# Mutating a nanobody against a Bacteroides DUF4469 protein

The target, a DUF4469 domain-containing protein from Bacteroides: MKWIKTESLLMEGLIVPSITGVCDLQSGLTDGTITPCAQLLVSGKHLDMVGLGSIRLCLVSATECQHVIEIAEVYRHTVTQVIVSIPVLEAGEYFPAVEVLREGKESAVYMLPVSWVVKT

The starting nanobody, numbered sequentially along its chain: QVQLVESGGGLVQAGGSLRLSCAASGFTSSNRLYWWYRQAPGKEREWVAAIFARNGRTWYADSVKGRFTISRDNAKNTVYLQMNSLKPEDTAVYYCNVIDIGRSGSLSDYWGQGTQVTVSA

A model of the two together, with the target as the first chain:
Amino acid sequence: MKWIKTESLLMEGLIVPSITGVCDLQSGLTDGTITPCAQLLVSGKHLDMVGLGSIRLCLVSATECQHVIEIAEVYRHTVTQVIVSIPVLEAGEYFPAVEVLREGKESAVYMLPVSWVVKT
Amino acid sequence: QVQLVESGGGLVQAGGSLRLSCAASGFTSSNRLYWWYRQAPGKEREWVAAIFARNGRTWYADSVKGRFTISRDNAKNTVYLQMNSLKPEDTAVYYCNVIDIGRSGSLSDYWGQGTQVTVSA
């Protein structure tokens, strides 16, 4: 079972990835609407931390908050932009999050203060 | 054959302007993400601006916001970088990069040869 934290990553002394925008590369939408199985261009800060060592990008479903959805494929170009492939998703609201992997401990998941929507 | 041809580089005085072009050919998909990158001597390559050809959405590095404008002409498969208020620290080789998004969701990465921009004090 993964711990989903409501506290900021700053409470752990880590450099905090942040998200300022998303572009769905299948639909072209930039309003936070995402398409299952699409590529997304995610904009923000400290995004080069994603996919390195102990920090991974993931999604948390708003309706099933115990469900952490890992993003398996990450393409990086800059510290401020990353391209990811998202999996099959049901309609609903999702929170991008970072999973912090810890040696010898269960991982912790920290939700970022943005919301993405898969429409029906 | 995929080809990316940059043009428009040169020598300019500080405060001046240049317009770079990236002409793309040989792509079978219209779903392309264009990037301008630059690399100064002894430094790592850094991104400058991006445009998604499908919807025209643009992104800029903080260091160029308000001075540089990326634009596209989809009919010509060409992307432009208008660089205004140039500074000596903008001196670099500027590269066009395309990420081509295939029908299966695969990503293919293509680079041009670069065009030199030199800004004298």

Every structure and every effect on binding here came from computational prediction, and none was measured.

Step 1. We begin with two mutations in the binder's CDR2, R to T at position 54 and N to P at position 55. R54 had hydrogen-bonded to the backbone of target Q26 and rested against S27, while N55 had bonded to the backbone of target G28. Predicted affinity fell far below the parent's, and the variant could not be placed reliably. Proline lacks asparagine's amide and constrains a loop, which may have mattered, but the two effects could not be separated.

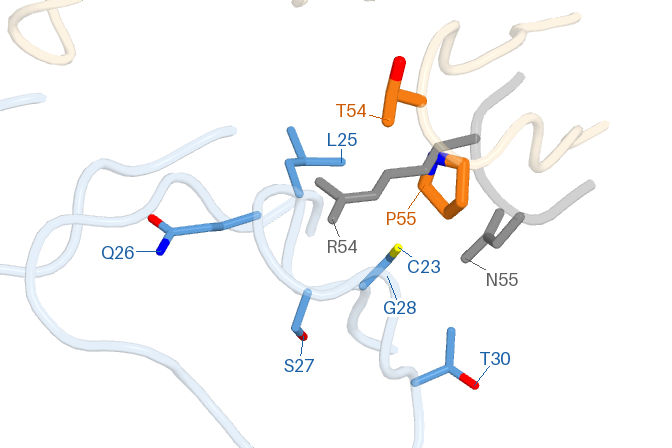
N to P at 55 and R to T at 54 near target Q26, S27 and G28, with old side chains gray, new ones orange and target residues blue. In every panel, a dashed line is a polar contact in that particular model; some don't hold up in repeat predictions, and the text doesn't count them.

Step 2. Next came F to Y at position 52 in CDR2 and I to H at position 101 in CDR3. Both old residues had leaned on target L25, and F52 on C23 as well. Swapping these in gave a much weaker predicted binder, with no trustworthy pose. Each mutation brought polar atoms to a greasy patch, a plausible cost in either case.

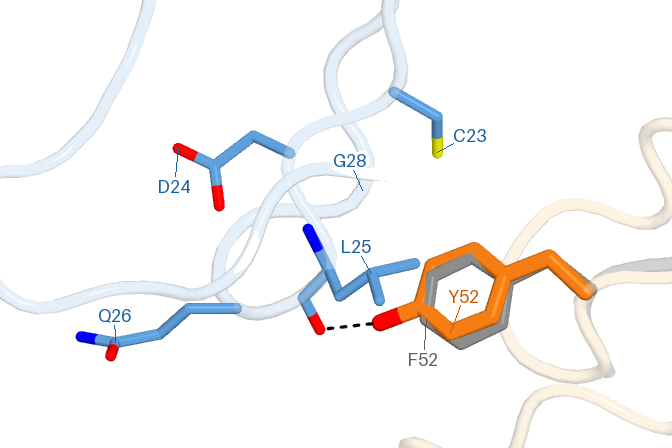
F to Y at 52, beside target C23 and L25.

Step 3. This step paired W to H at position 35 in CDR1 with W to Y at position 59 in CDR2. Both tryptophans had covered target L41; W35 also met Q81, while W59 met C23 and hydrogen-bonded to S43. Computed affinity for the target worsened sharply, and the binding mode became uncertain. The smaller rings probably covered these strands less well.

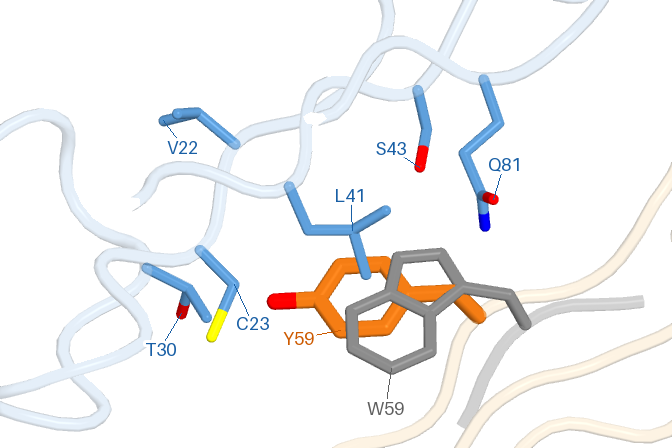
W to Y at 59, with target C23, L41, S43 and Q81.

Step 4. Here the mutation was I to Y at position 99, in CDR3, where the isoleucine had only grazed target I83. Following it, the binder was predicted to bind more weakly, and no dependable pose emerged. A long aromatic side chain may not have fitted the available space.

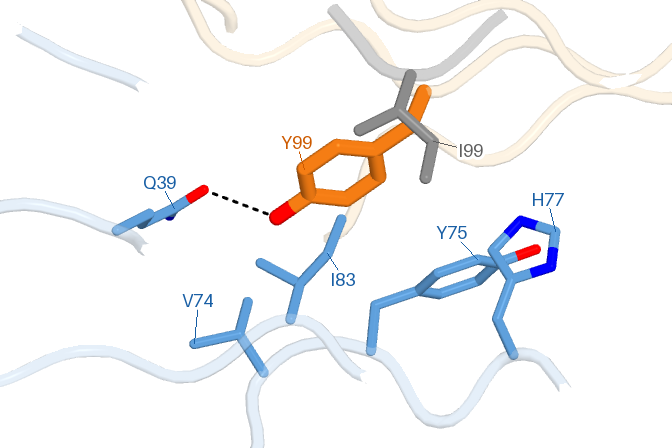
I to Y at 99, near target Y75 and I83.

Step 5. The binder was changed by F to Y at position 52 and I to E at position 99. F52 had sat against target C23 and L25, and I99 at the edge of I83. What followed was a large predicted impairment, without a settled pose. The tyrosine had now appeared in two poor pairs, but a charge at position 99 could equally have been responsible.

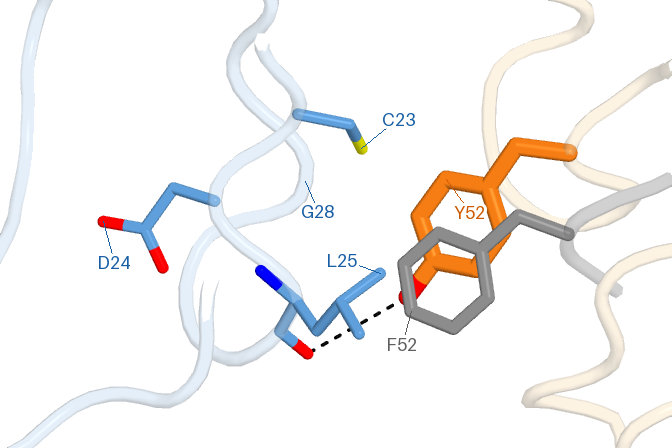
F to Y at 52, with target C23, D24, L25 and G28.

Step 6. In CDR1 came L to F at position 33, replacing a leucine that had nestled against target L41. The variant's predicted affinity dropped far below the parent's, and its placement was unreliable. Both side chains are hydrophobic, so the likelier problem was shape: a rigid ring may have crowded a space that suited leucine.

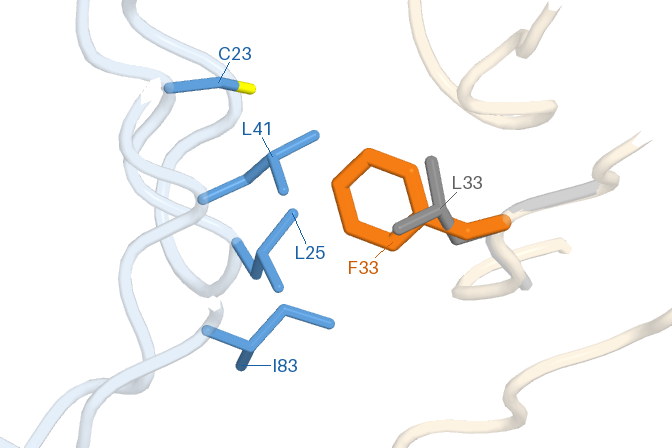
L to F at 33, laid onto the parent's pose, near target L25, L41 and I83.

Step 7. Then came N to T at position 55, with L to Y at position 107 in CDR3. N55 had bonded to the backbone of target G28, and L107 had lain against Q39 and Y75. With these swapped in, the design became a far weaker predicted binder that had no clear pose. Threonine may have fallen short of G28, or tyrosine may have been too bulky.

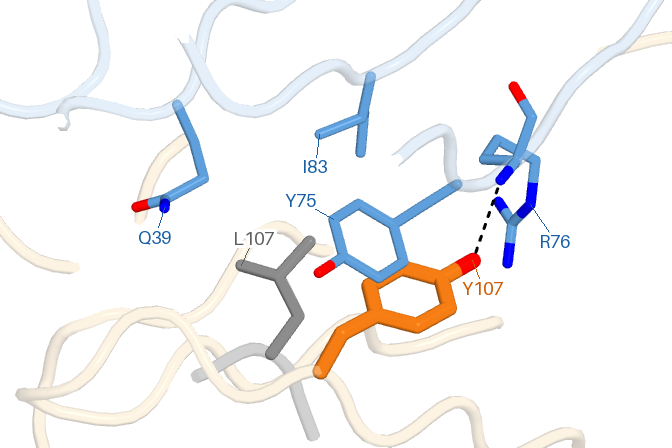
L to Y at 107, beside target Q39 and Y75.

Step 8. The next mutation was I to G at position 99, removing the side chain that had brushed target I83. Modelled affinity worsened greatly, and the complex was poorly defined. So light a contact hardly explained that. Perhaps isoleucine also braced CDR3, which glycine would have left more flexible.

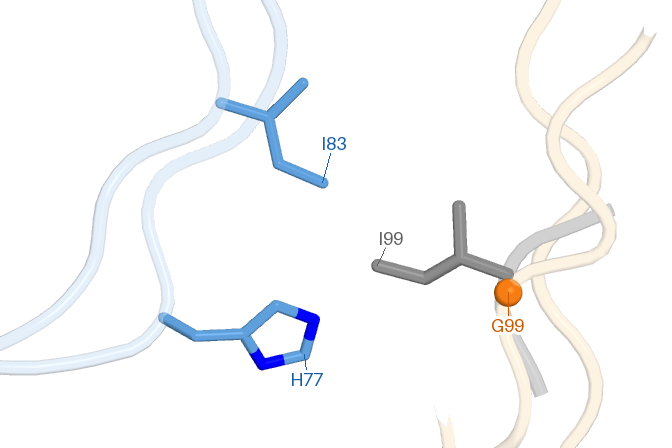
I to G at 99, near target H77 and I83.

Step 9. Back in CDR1, the mutation was N to F at position 31. The asparagine had hydrogen-bonded to the backbone of target L25. Afterwards the binder was expected to hold the target more weakly, and its position was in doubt. A phenyl ring cannot make that bond, which probably accounted for the loss.

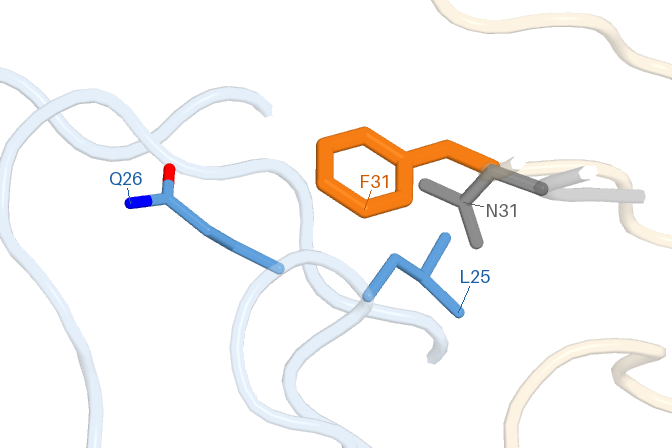
N to F at 31, beside target L25 and Q26.

Step 10. This step combined L to I at position 33 with N to S at position 55, the residues that had met target L41 and G28, respectively. Predicted binding was severely impaired, and no convincing pose was found. Both mutations look mild, yet isoleucine branches closer to the backbone and serine has less reach, so either could have spoiled a close fit.

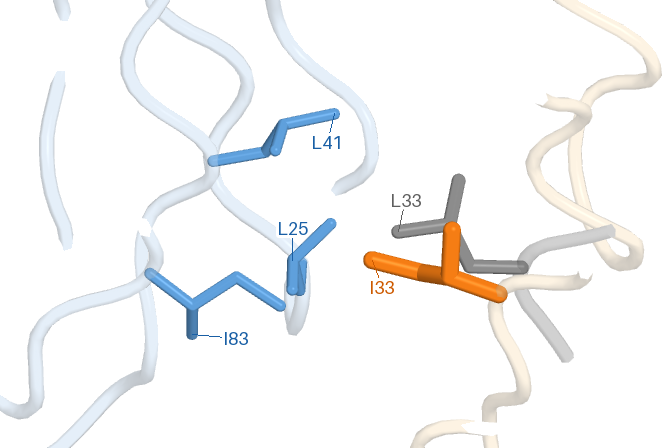
L to I at 33, near target L25, L41 and I83.

Step 11. In CDR3 came G to R at position 105, where the glycine's backbone had hydrogen-bonded to target Q39. The variant roughly matched the parent in predicted affinity and was not carried forward. The backbone bond survived, and the arginine lay against target C37 and bonded to its backbone. Binder I99 and D109 also picked up contacts with target Y75. These additions did not explain the flat outcome, though a long side chain's loss of freedom may have offset them.

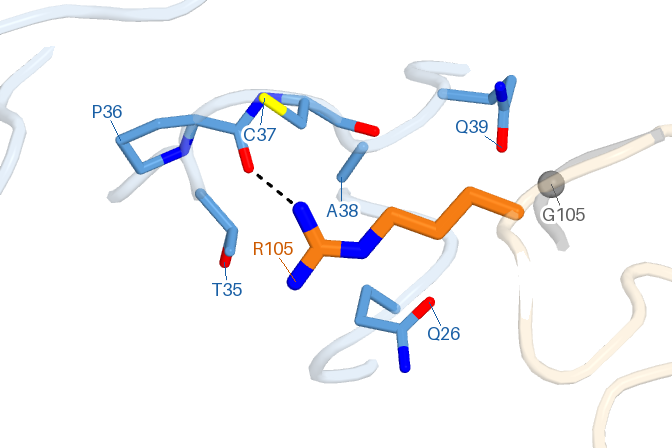
G to R at 105, with target C37 and Q39.

Step 12. Next were N to D at position 55 and N to T at position 97, in CDR3. N55 had bonded to the backbone of target G28, whereas N97 had no consistent partner. Swapping them in left a much weaker predicted binder, which could not be positioned with confidence. Aspartate keeps asparagine's shape but cannot normally donate a side-chain hydrogen bond. That may have mattered, although position 97 could also have contributed.

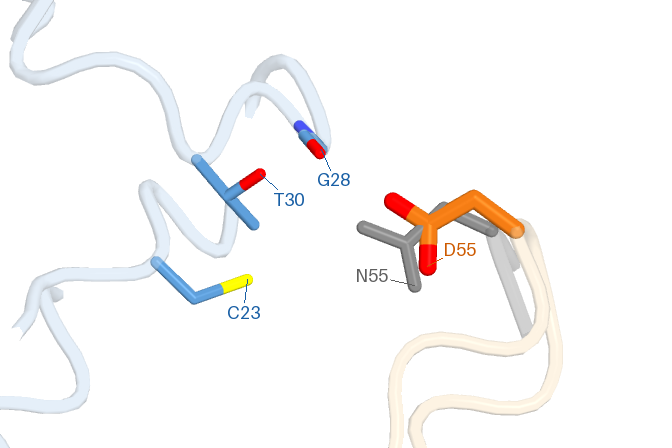
N to D at 55, laid onto the parent's pose, near target C23, G28 and T30.

Step 13. The mutation here was G to Q at position 105, again at the backbone link to target Q39. Computed affinity was about maintained, and the parent stayed. Glutamine rested on target C37, the Q39 bond held, and binder I99 and D109 again reached Y75. The position seemed to work through its backbone, leaving the side chain fairly free.

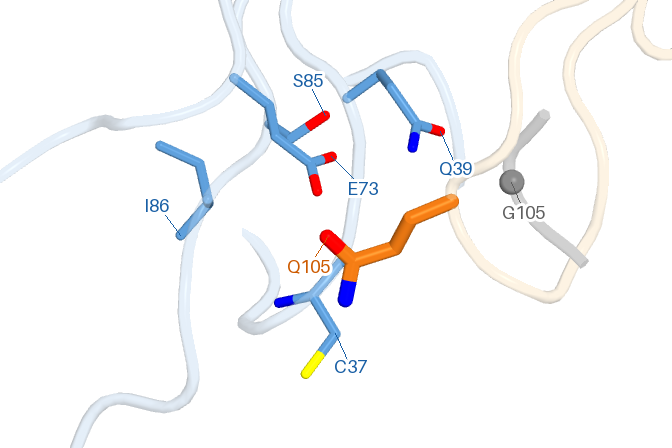
G to Q at 105, beside target C37 and Q39.

Step 14. Then came N to M at position 31, replacing the amide that had bonded to the backbone of target L25. Following this mutation, predicted binding was weaker and the pose unresolved. Flexible methionine shared the problem of rigid phenylalanine, which suggested that the missing polar group mattered more than shape.

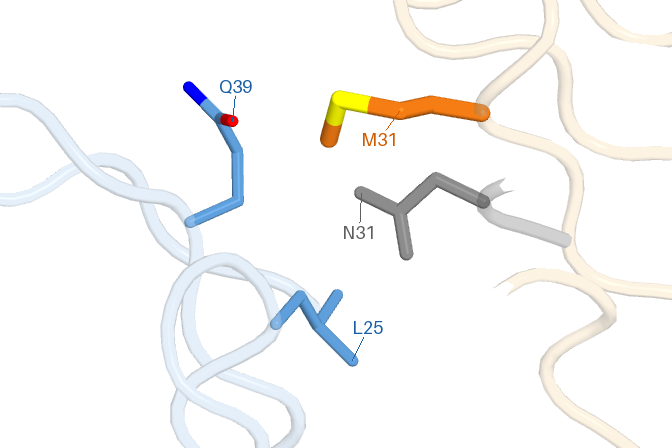
N to M at 31, near target L25 and Q39.

Step 15. The binder was changed by R to L at position 54 alone. The arginine had bonded to the backbone of target Q26 and lain against S27. What followed was a predicted enhancement, and this variant became the parent. Leucine only skimmed target Q26, S27 and G28, and framework W47 lost its hydrogen bond to target T80, so the contacts did not explain the gain. Possibly leucine sat beside this loop without the cost of ordering and partly dehydrating an arginine.

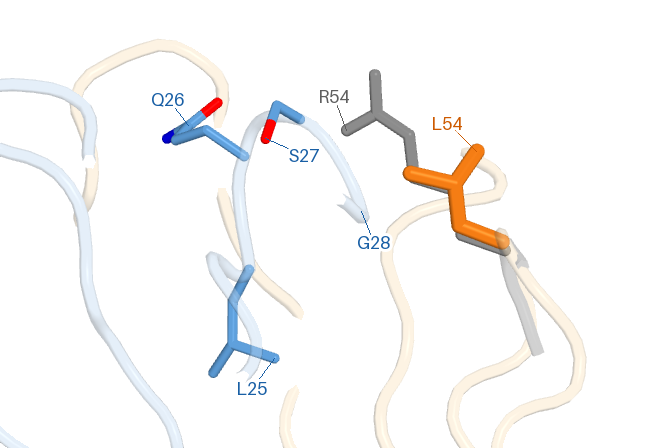
R to L at 54, beside target Q26, S27 and G28.

Step 16. On that parent came L to I at position 33 and L to S at position 54. L33 had pressed on target L41, and L54 had lightly touched Q26 through G28. The variant's predicted affinity decreased steeply, and no reliable pose remained. Isoleucine may have fitted L41 poorly, or serine may have offered the loop too little bulk.

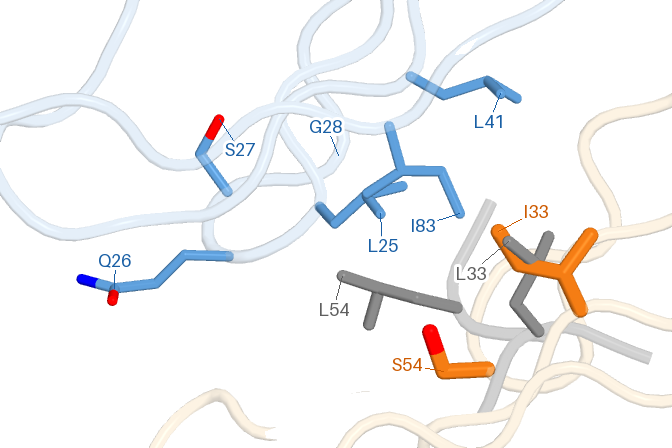
L to I at 33 and L to S at 54, with target L41 and L25 through G28.

Step 17. This step joined L to S at position 54 with I to L at position 99. In the parent, L54 had skimmed target Q26 through G28, and I99 had rested on R76. Swapping in the pair gave a far weaker predicted binder. Serine made no lasting contact, and L99 lay on target Y75. Binder W35 shifted from target Q81 toward R76 and I83, while binder L33 lost L41. That rearrangement may have been the cost, though neither mutation could be singled out.

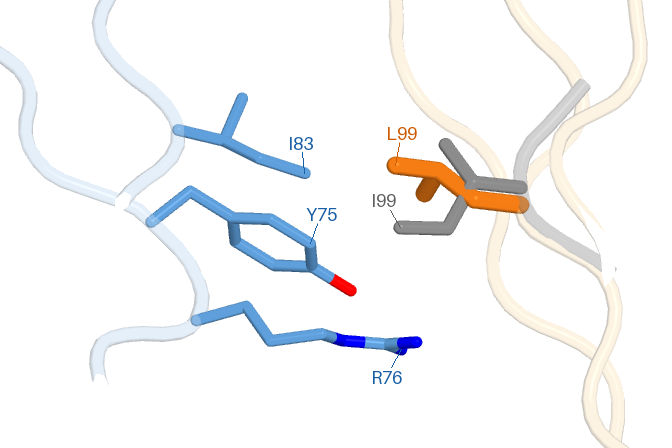
I to L at 99, near target Y75, R76 and I83.

Step 18. The mutations were R to I at position 57 in CDR2 and D to L at position 100 in CDR3. Neither old residue had a steady target contact in the parent. Predicted affinity improved, and both were carried forward. I57 just reached target T30, while L100 remained out of contact. Binder W47 gained packing against target T78, and binder Y37 lost a hydrogen bond to R76. These small shifts offered little explanation; removing two charges may have helped the loops settle, but neither mutation earned the credit alone.

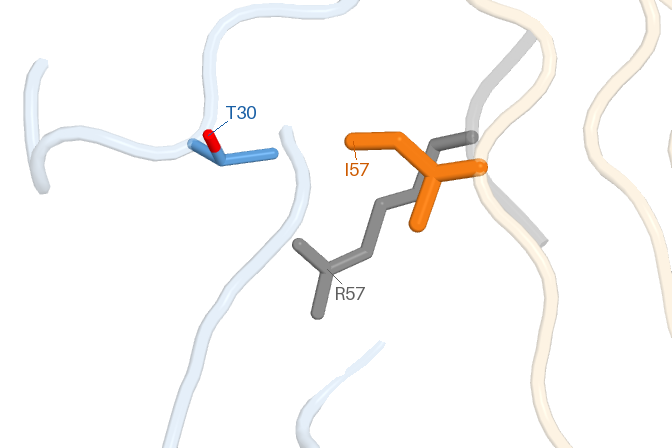
R to I at 57, beside target T30.

The best design overall carried leucine at 54, isoleucine at 57 and leucine at 100. It was predicted to bind far better than the start, with moderate confidence in its interface.

Its sequence: QVQLVESGGGLVQAGGSLRLSCAASGFTSSNRLYWWYRQAPGKEREWVAAIFALNGITWYADSVKGRFTISRDNAKNTVYLQMNSLKPEDTAVYYCNVILIGRSGSLSDYWGQGTQVTVSA

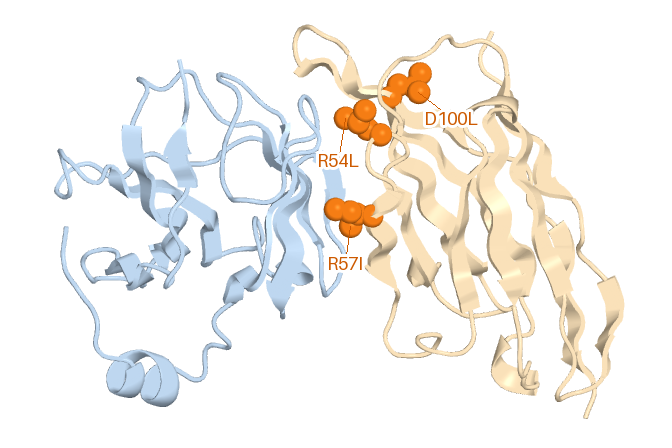
The final complex, with the target pale blue, the binder pale orange and the side chains that differ from the start as orange spheres.

So what did the predictions favor against this target? First came close hydrophobic cover: binder L33 and W59 on target L41, and binder F52 and I101 on L25, with F52 also on C23. Binder W35 and W47 met target Q81, and W59 bonded to S43. Second came polar links to the target's loop backbone, from binder N31 to L25 and Q26 and from N55 to G28. Third, CDR3 gripped target Y75 and R76 through I99, L107, N97 and D109, the last forming a salt bridge with R76, while the backbones of binder G102 and G105 bonded to target Q26 and Q39.

The predictions preferred leucine to arginine at binder position 54, favored the nonpolar pair at 57 and 100, and tolerated arginine or glutamine at 105 without gain. They argued against phenylalanine at 33, hydrophobic replacements at 31, and tyrosine or glycine at 99. Mutations at 35, 52, 55, 59, 97, 101 and 107, and small polar residues at 54, fared badly only in pairs, so caution there rests on less direct evidence.